The target is a DUF4878 domain-containing protein from Paenibacillus.

Target sequence: MHIQNKDSRLDFETFKETLTNDPLIKYKINGSSKINKEAYYVSVHINKDGEEIDHKFYVKKIDGKWKIVF

Starting antibody Fv, heavy (HC) and light (LC) variable domains, each numbered sequentially: VH: QVQLVQSGAEVKKPGASVKVSCKASGYTLYINIMNWVRQAPGQGLEWMGWIVDFFGNANYAQKVQGRVTMTADTSTSTAYMDLRSLRSDDTAVYYCARATNPKRGGSWNVMAVWGQGTTVTVSS VL: DIVMTQTPLSLSVTPGQPASISCKSSQSVVRPPDHVLLYWYLQKPGQPPQLLIYEASNRFSGVPDRFSGSGSGTDFTLKISRVEAEDVGIYYCMQTLETPYTFGQGTKVEIK

Predicted complex (target, then binder):
């Protein structure tokens, strides 16, 4: 997959949709930790073709939408 | 584990472009960030940007904004950094760097594995 | 931009003696509540940088236990309890709290 430069922040809904649509990926949101009303840590369990990992994403509300901040 | 192998040295004239490749091996996990860092002769490290290799989102340092494009080809596990309109002060060693295989939790945008570097020389 | 300031910029150490490097950031590099996004690298002569310490205090895999990191907020320290010949190089601190990611100026460590 060739990827052009896009918005530096990833919309959290787009993140979920992309993982849902990938046939090699199963994922589950394990929980979240509130930092304040505009920021959370979100724990995501990802199974990619038998490999399992837990990622903790920093998610902030930016311009009315929840975005992953890398 | 993960190894990053970069393309070879380049000599360019001002105004030209350079495209450096960075091939990853031994690591198949997705949703990873490839960083690009450069180092001018005798100088410190300067972060140029990153790309999320699965989603295509990128962030570029202001100094190179508008002149750089970072891309990734997941089918070949190769990332690219294309720097255009080269100037003499772009002379540097260019590195790619990314996380290793994350085990559980913790930071996954960690520059833990580095390529060997690609020397780009811009001179008349 | 977050400015990372290292002191000293150069350090000449007798083998077997300790070394200490300070890194101060212009603003906190802690993502609330307590996720410290501060890293230490060593660049040996002629080599790419290698990760030593992640998140202020955690040794990366394979890093000898003579290396330790400490600090929080804006003040961080890398310590080498007994400097060896293979520790020669330039040490950098780096933050990833916000882009652009920034490095300190580097601290050159030499054996005398």
């Amino acid at each position: 997959m060739h990827i052009q430069n896009k918005d530096s922040r990833l919309d959290f809904e787009t993140f979920k949709e992309t993982l849902t649509n990938d046939p090699l990926i199963k994922y589950k949101i394990n929980g979240s930790s509130k930092i304040n009303k505009e920021a959370y840590y979100v724990s995501v369990h990802i199974n990619k073709d038998g490999e399992e990992i837990d990622h903790k994403f920093y998610v902030k509300k930016i311009d009315g939408k929840w975005k992953i901040v890398f | 584990q993960v190894q990053l192998v970069q393309s070879g040295a380049e000599v360019k004239k001002p105004g030209a472009s350079v495209k450096v490749s960075c091939k990853a091996s031994g690591y198949t996990l997705y949703i990873n960030i490839m960083n690009w860092v450069r180092q001018a002769p005798g100088q410190g490290l300067e972060w140029m940007g990153w790309i999320v290799d699965f989603f295509g989102n990128a962030n570029y340092a202001q100094k190179v904004q508008g002149r750089v494009t970072m891309t990734a080809d997941t089918s070949t596990s190769t990332a690219y950094m294309d720097l255009r309109s080269l100037r003499s002060d772009d002379t540097a060693v260019y590195y790619c760097a990314r996380a290793t295989n994350p085990k559980r939790g913790g930071s996954w945008n960690v520059m833990a594995v580095w390529g060997q570097g690609t020397t780009v020389t811009v001179s008349s | 931009d977050i400015v990372m300031t290292q002191t000293p910029l150069s350090l000449s150490v007798t083998p077997g003696q300790p070394a200490s490097i300070s890194c101060k950031s212009s603003q906190s590099v802690v993502r609330p509540p307590d996720h410290v996004l501060l890293y230490w690298y060593l660049q040996k002569p002629g080599q790419p940088p290698q990760l030593l310490i992640y998140e202020a205090s955690n040794r990366f895999s394979g890093v000898p236990d003579r290396f330790s990191g400490s600090g929080s907020g804006t003040d961080f320290t890398l310590k080498i309890s007994r400097v060896e010949a293979e520790d020669v190089g330039i040490y950098y601190c780096m933050q990833t709290l916000e882009t652009p990611y920034t490095f300190g100026q580097g601290t050159k460590v030499e054996i005398k």

All structures and outcomes here come from computation, with no affinity measured.

## Round 1: HC 51 and 105

HC p.Ile51Val changes a residue with no steady target contact, while HC p.Gly105Asp replaces a CDR-H3 glycine whose backbone hydrogen-bonds to that of target Asp54. The variant's predicted binding parallels the starting design's. The pose shifts and neither new residue holds a contact, so that backbone bond seems dispensable. The start remains the working design.

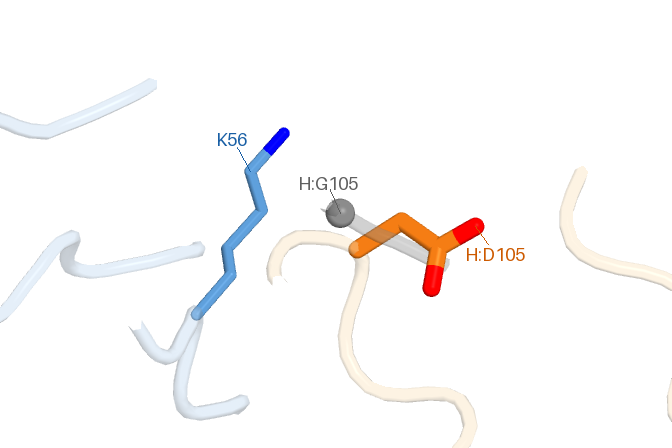
HC p.Gly105Asp near target Lys56, with the old binder laid onto the new pose, the old side chain gray, the new orange and the target blue. Only one of the repeated predictions is pictured each time, with dashes for its possible hydrogen bonds; a bond that most other predictions lack is treated as absent in the text.

## Round 2: LC 31

LC p.Arg31Tyr replaces a CDR-L1 arginine lying against target Tyr41 and Tyr58. Predicted affinity sinks below the working design's. The tyrosine meets target Ile35 and hydrogen-bonds to Tyr58, but leaves Tyr41. A flexible, positive side chain may suit these aromatic rings better than another ring does.

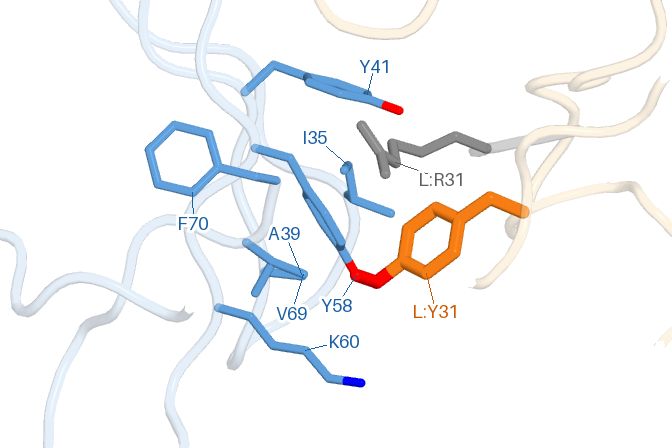
LC p.Arg31Tyr with target Ile35, Tyr41 and Tyr58.

## Round 3: HC 58 and LC 35

HC p.Ala58Thr and LC p.His35Tyr alter residues that only graze the target, the first at Asp7 and Ser8, the second at Tyr41. The variant is predicted to bind more strongly and becomes the working design.

HC Thr58 forms a backbone hydrogen bond with target Asp7. LC Tyr35 and Pro33 settle against target Tyr41, and LC Arg31 bonds to the backbone of target Phe70. Either edit could be responsible, since each firms up a marginal contact.

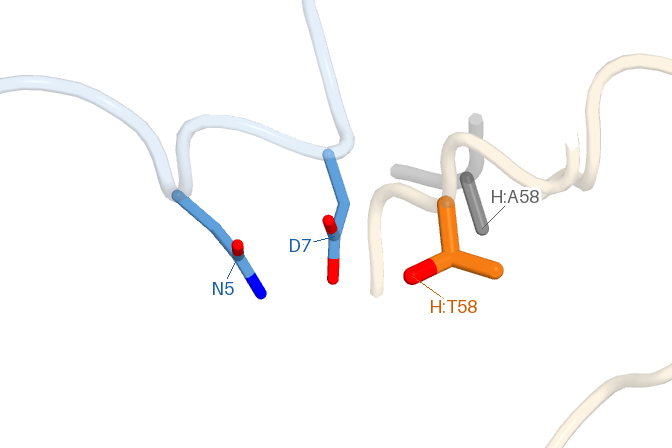
HC p.Ala58Thr with target Asn5 and Asp7.

## Round 4: HC 33 and 55

HC p.Ile33Val shortens a residue touching target Phe70, and HC p.Phe55His replaces a CDR-H2 ring resting on target Leu10, Phe15 and Thr18. The variant's modelled binding underperforms the working design's. HC Val33 still reaches Phe70, whereas HC His55 touches only target Leu10 and Thr14. A polar ring plausibly suits this greasy patch less well, though the edits are not separated.

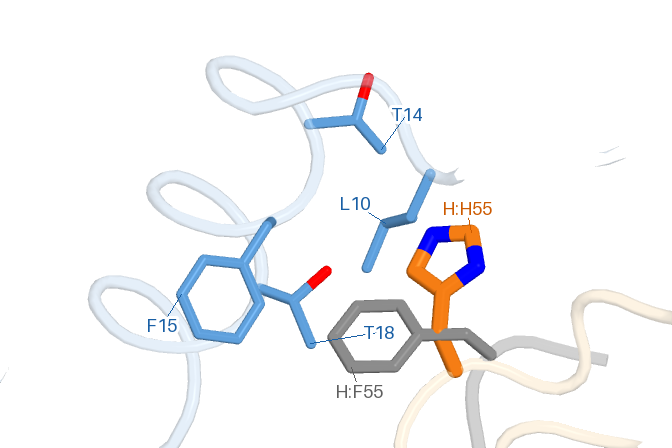
HC p.Phe55His with target Leu10, Thr14, Phe15 and Thr18.

## Round 5: HC 28 and LC 31

HC p.Thr28Asp replaces a hydrogen-bond partner of target Glu51. LC p.Arg31Met removes the arginine that contacts target Tyr41, Tyr58 and the Phe70 backbone. Predicted affinity falls far below the working design's.

The pose shifts, and LC Pro32 and Pro33 release target Tyr41. Methionine keeps the aromatic contacts but cannot donate arginine's hydrogen bond, while HC Asp28, now just brushing target Lys48, may be repelled by Glu51. Both could contribute.

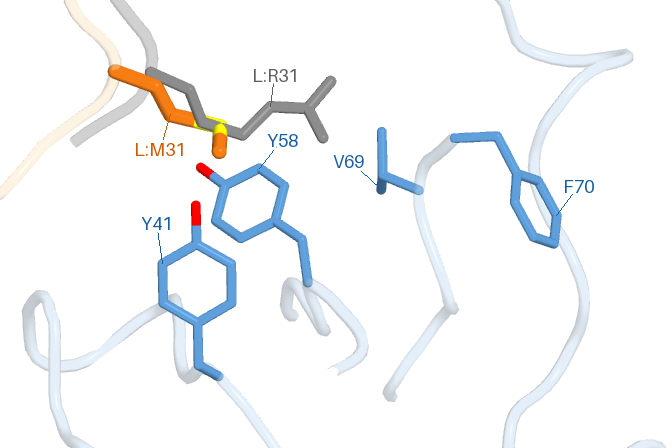
LC p.Arg31Met with target Tyr41, Tyr58 and Phe70.

## Round 6: HC 33 and 108

HC p.Ile33Leu and HC p.Trp108Val change residues that contact target Phe70; the tryptophan also touches target Phe57 and hydrogen-bonds to His55. Binding is expected to be on par with the working design, which stays. Both replacements keep Phe70, and HC Val108 still meets His55. New backbone bonds from HC Pro102 and Gly106 to target Asp54 may offset the lost ring.

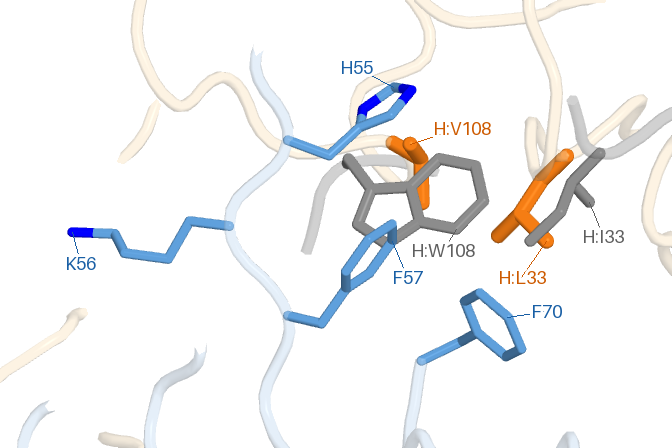
HC p.Trp108Val and p.Ile33Leu with target His55, Phe57 and Phe70.

## Round 7: LC 33

LC p.Pro33Phe replaces a proline sitting on target Ile35 and Tyr41. Predicted binding matches the working design's, and the edit is not kept. Phenylalanine covers the same residues, suggesting that extra hydrophobic bulk adds little here.

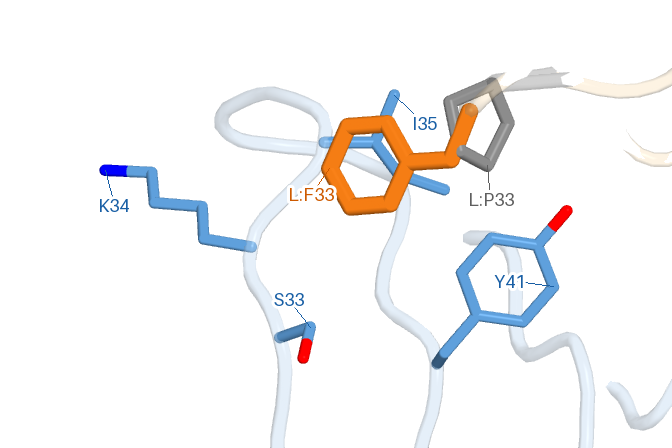
LC p.Pro33Phe with target Ile35 and Tyr41.

## Round 8: HC 55 and LC 99

HC p.Phe55Thr removes the ring from target Leu10, Phe15 and Thr18, and LC p.Thr99Glu puts a charge at a CDR-L3 position with no steady contact. Modelled affinity stays level with the working design's, and neither edit is kept. HC Thr55 retains only Leu10, but LC Glu99 forms a salt bridge with target Arg9, which may compensate for the reduced packing.

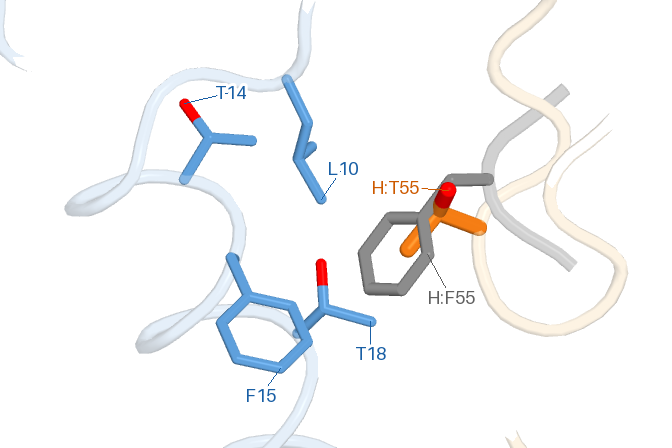
HC p.Phe55Thr with target Leu10, Phe15 and Thr18.

## Round 9: LC 101

LC p.Tyr101Phe removes the hydroxyl from a residue that skims target Phe70. The variant is expected to bind about as well as the working design, which is unchanged. The phenylalanine makes no steady contact, so this position appears peripheral.

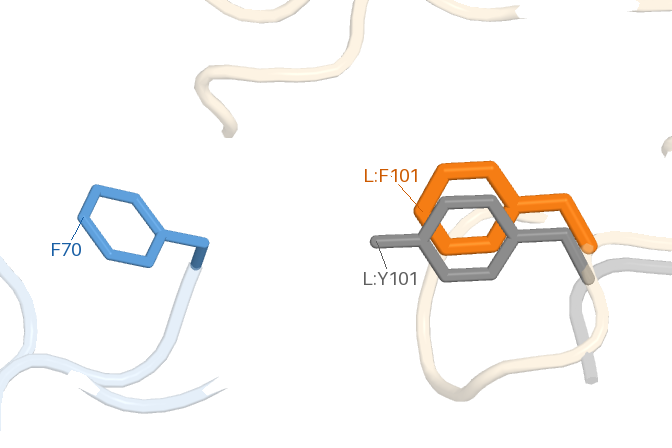
LC p.Tyr101Phe near target Phe70.

## Round 10: HC 106 and LC 35

HC p.Gly106Asp and LC p.Tyr35Pro replace residues that respectively graze and lie against target Tyr41. Predicted binding parallels the working design's, so neither is adopted. LC Pro35 loses contact, and HC Asp106 only brushes target His55. The pose shifts, and new contacts, including a backbone bond from HC Gly56 to target Asn5, may balance the losses.

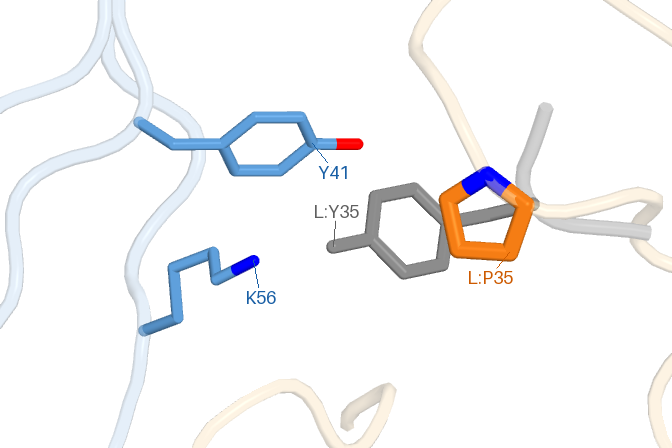
LC p.Tyr35Pro with target Tyr41 and Lys56.

## Round 11: HC 55

HC p.Phe55Gly deletes the side chain covering target Leu10, Phe15 and Thr18. Computed affinity drops below the working design's. Glycine holds no contact, and neighbouring HC Phe54 reaching target Phe15 is apparently not enough. This lone edit is the clearest evidence that covering the patch matters.

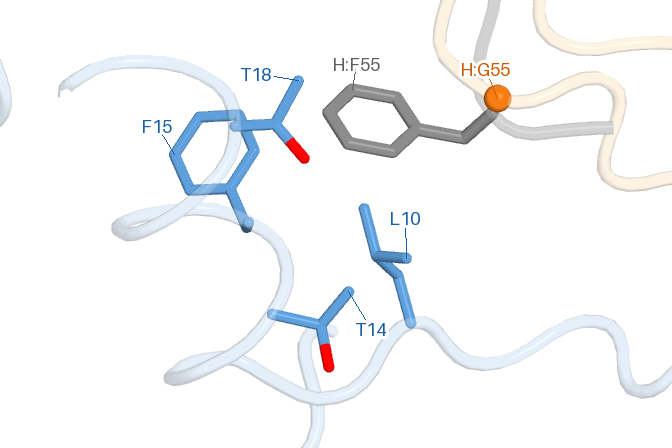
HC p.Phe55Gly with target Leu10, Phe15 and Thr18.

## Round 12: HC 30 and 107

HC p.Tyr30Ile replaces a CDR-H1 ring touching target Leu19, Ile25 and Lys48, and HC p.Ser107Pro changes a residue with no steady contact. Stronger binding is predicted, and both edits enter the working design.

HC Ile30 lies against target Lys48 and Ile53, while HC Phe54 takes over target Ile25. HC Pro107 makes no steady contact. A compact side chain may fit these strands better, or proline may stiffen CDR-H3; this round cannot distinguish the two.

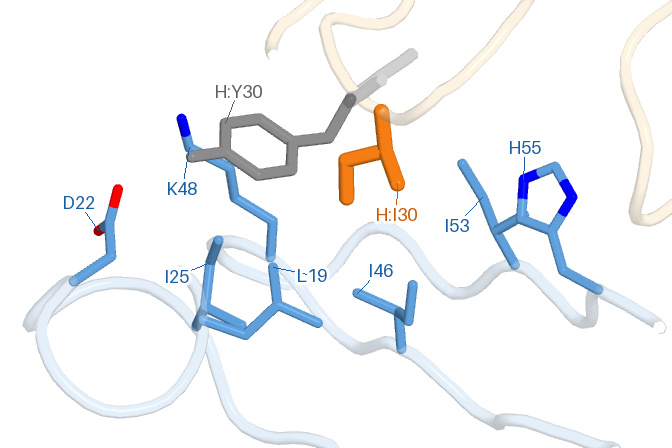
HC p.Tyr30Ile with target Leu19, Ile25, Lys48 and Ile53.

## Round 13: HC 28 and 57

HC p.Thr28Leu changes a contact with target Glu51. HC p.Asn57Ala removes a side chain that touches target Asn5 and Phe70 and hydrogen-bonds to the backbone of Asp7 and Arg9. The variant underperforms the working design in predicted binding. HC Leu28 scarcely reaches Glu51, and HC Ala57 holds nothing. Emptying so well-connected a position is the likelier cost.

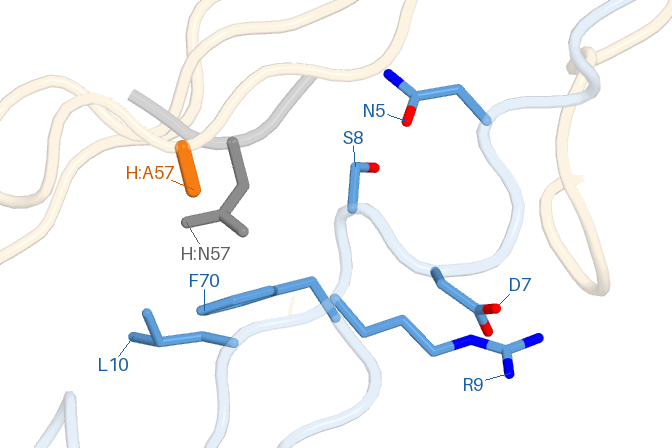
HC p.Asn57Ala with target Asn5, Asp7, Arg9 and Phe70.

## Round 14: HC 29 and 55

HC p.Leu29Ala trims a residue touching target Lys48, and HC p.Phe55Asp replaces the ring that now spans target Leu10, Phe15, Thr18 and Leu19. Predicted affinity sinks far below the working design's. The pose shifts, HC Ala29 only grazes target His55, and HC Asp55 keeps just Leu10. Placing a carboxylate against hydrophobic residues is probably costly, although the shortened leucine may contribute.

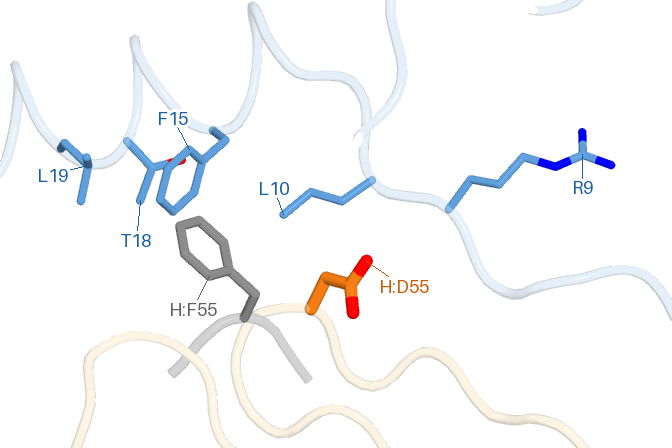
HC p.Phe55Asp with target Leu10, Phe15, Thr18 and Leu19.

## Round 15: HC 109

HC p.Asn109Tyr enlarges a CDR-H3 residue that hardly reaches target Phe70. The variant is predicted to bind more strongly and becomes the working design.

The tyrosine contacts target His55 and Phe70 and hydrogen-bonds to His55. As the pose shifts, HC Asn101 also bonds to His55, and HC Arg104 meets target Asp54. The gain belongs to this one edit, probably because tyrosine offers both an aromatic face and a polar group.

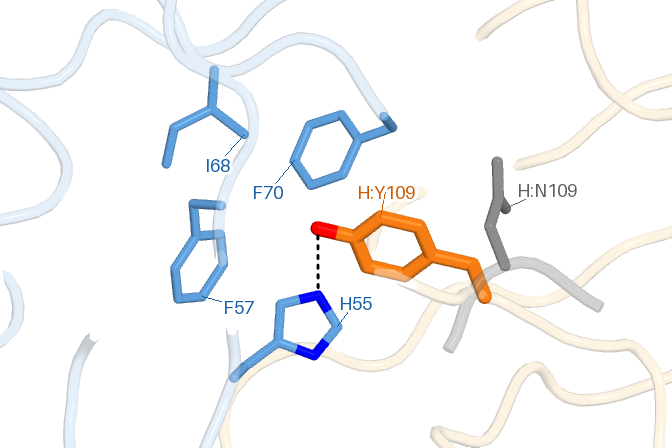
HC p.Asn109Tyr with target His55, Phe57 and Phe70.

## Round 16: HC 57 and LC 34

HC p.Asn57Leu removes hydrogen bonds to the backbone of target Asp7 and Arg9, while LC p.Asp34Asn neutralizes a residue with no steady contact. Modelled binding parallels the working design's, which stays. LC Asn34 remains uninvolved, but HC Leu57 nestles against target Ser8, Arg9, Leu10 and Phe70. Packing can apparently replace the hydrogen bonds here, whereas alanine supplied neither.

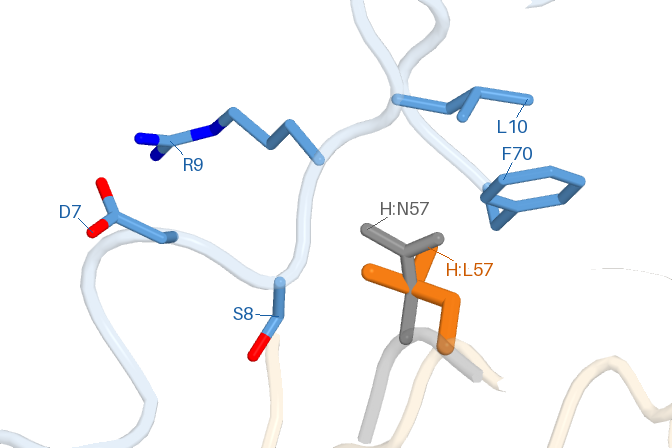
HC p.Asn57Leu with target Asp7, Ser8, Arg9, Leu10 and Phe70.

## Round 17: HC 28

HC p.Thr28Ala shortens the residue resting on target Glu51. Predicted affinity stays level with the working design's, and the edit is not kept. Alanine only skims Glu51, while HC Arg104 gains a salt bridge to target Glu52. The threonine seems to matter little, which supports suspecting HC 57 in round 13.

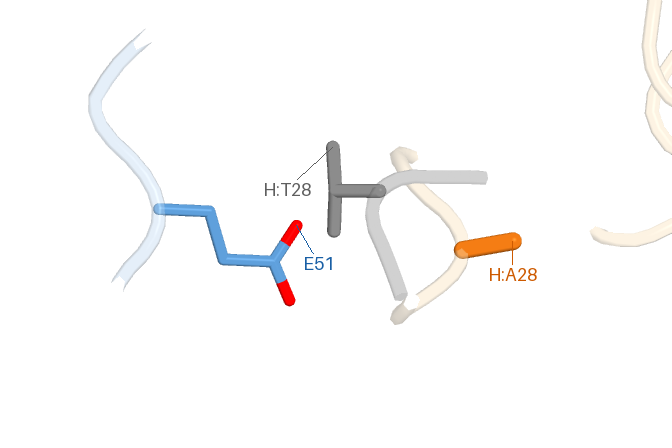
HC p.Thr28Ala with target Glu51.

## Round 18: HC 50 and LC 98

HC p.Trp50Asn replaces a CDR-H2 ring lying on target Ser8 and Phe70, and LC p.Glu98Leu changes a residue with no steady contact. The variant is predicted to show weaker binding than the working design. HC Asn50 just grazes Ser8, and HC Asn57 loses its bond to target Asp7. Since LC Leu98 also stays off the target, losing the broad indole is the likelier cause.

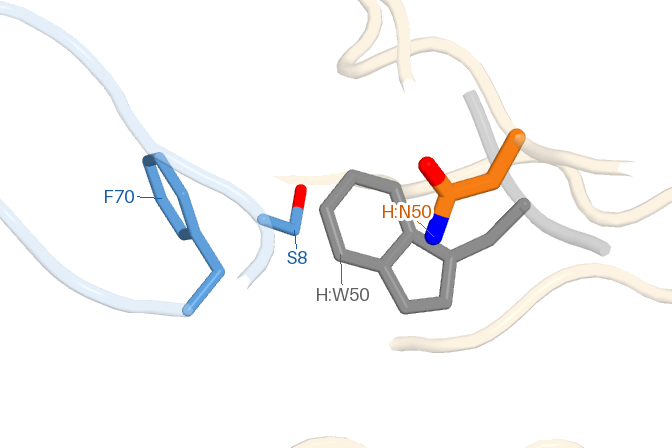
HC p.Trp50Asn with target Ser8 and Phe70.

## What the predictions favor

The best design comes from round 15 and is predicted to bind far better than the start. It carries HC p.Tyr30Ile, p.Ala58Thr, p.Ser107Pro and p.Asn109Tyr, plus LC p.His35Tyr.

Final sequence: VH: QVQLVQSGAEVKKPGASVKVSCKASGYTLIINIMNWVRQAPGQGLEWMGWIVDFFGNTNYAQKVQGRVTMTADTSTSTAYMDLRSLRSDDTAVYYCARATNPKRGGPWYVMAVWGQGTTVTVSS VL: DIVMTQTPLSLSVTPGQPASISCKSSQSVVRPPDYVLLYWYLQKPGQPPQLLIYEASNRFSGVPDRFSGSGSGTDFTLKISRVEAEDVGIYYCMQTLETPYTFGQGTKVEIK

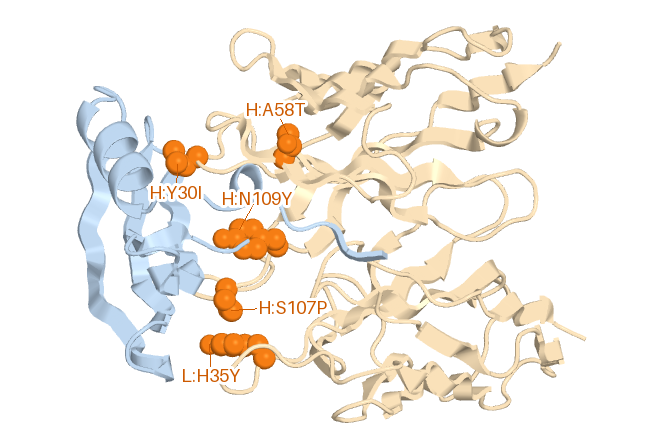
The final complex, with the target pale blue, the binder pale orange and side chains differing from the start as orange spheres.

The predictions favor hydrophobic cover around target Phe70, supplied by HC Ile33, Trp50, Val52 and Tyr109, with the tyrosine also bonding to target His55. The patch at target Leu10, Phe15 and Thr18 prefers phenylalanine at HC 55. HC 57 appears to need a side chain that engages the target's Asp7 to Leu10 stretch, through either hydrogen bonds or packing.

Around target Tyr41 and Tyr58, arginine is favored at LC 31, with LC Tyr35 a useful but seemingly replaceable neighbour. HC Ile30 suits target Ile25, Ile46 and Lys48, and CDR-H3 bonds to the backbone of target Asp54 and Lys56, with HC Pro107 against Tyr41 and Lys56. The benefits of HC Ile30 and Pro107 were never separated.

The predictions argue against glycine at HC 55 and tyrosine at LC 31. Less certainly, because these came in paired edits, they disfavor histidine or aspartate at HC 55, shrinking HC 50 or 57, methionine at LC 31, and an acid at HC 28 beside target Glu51.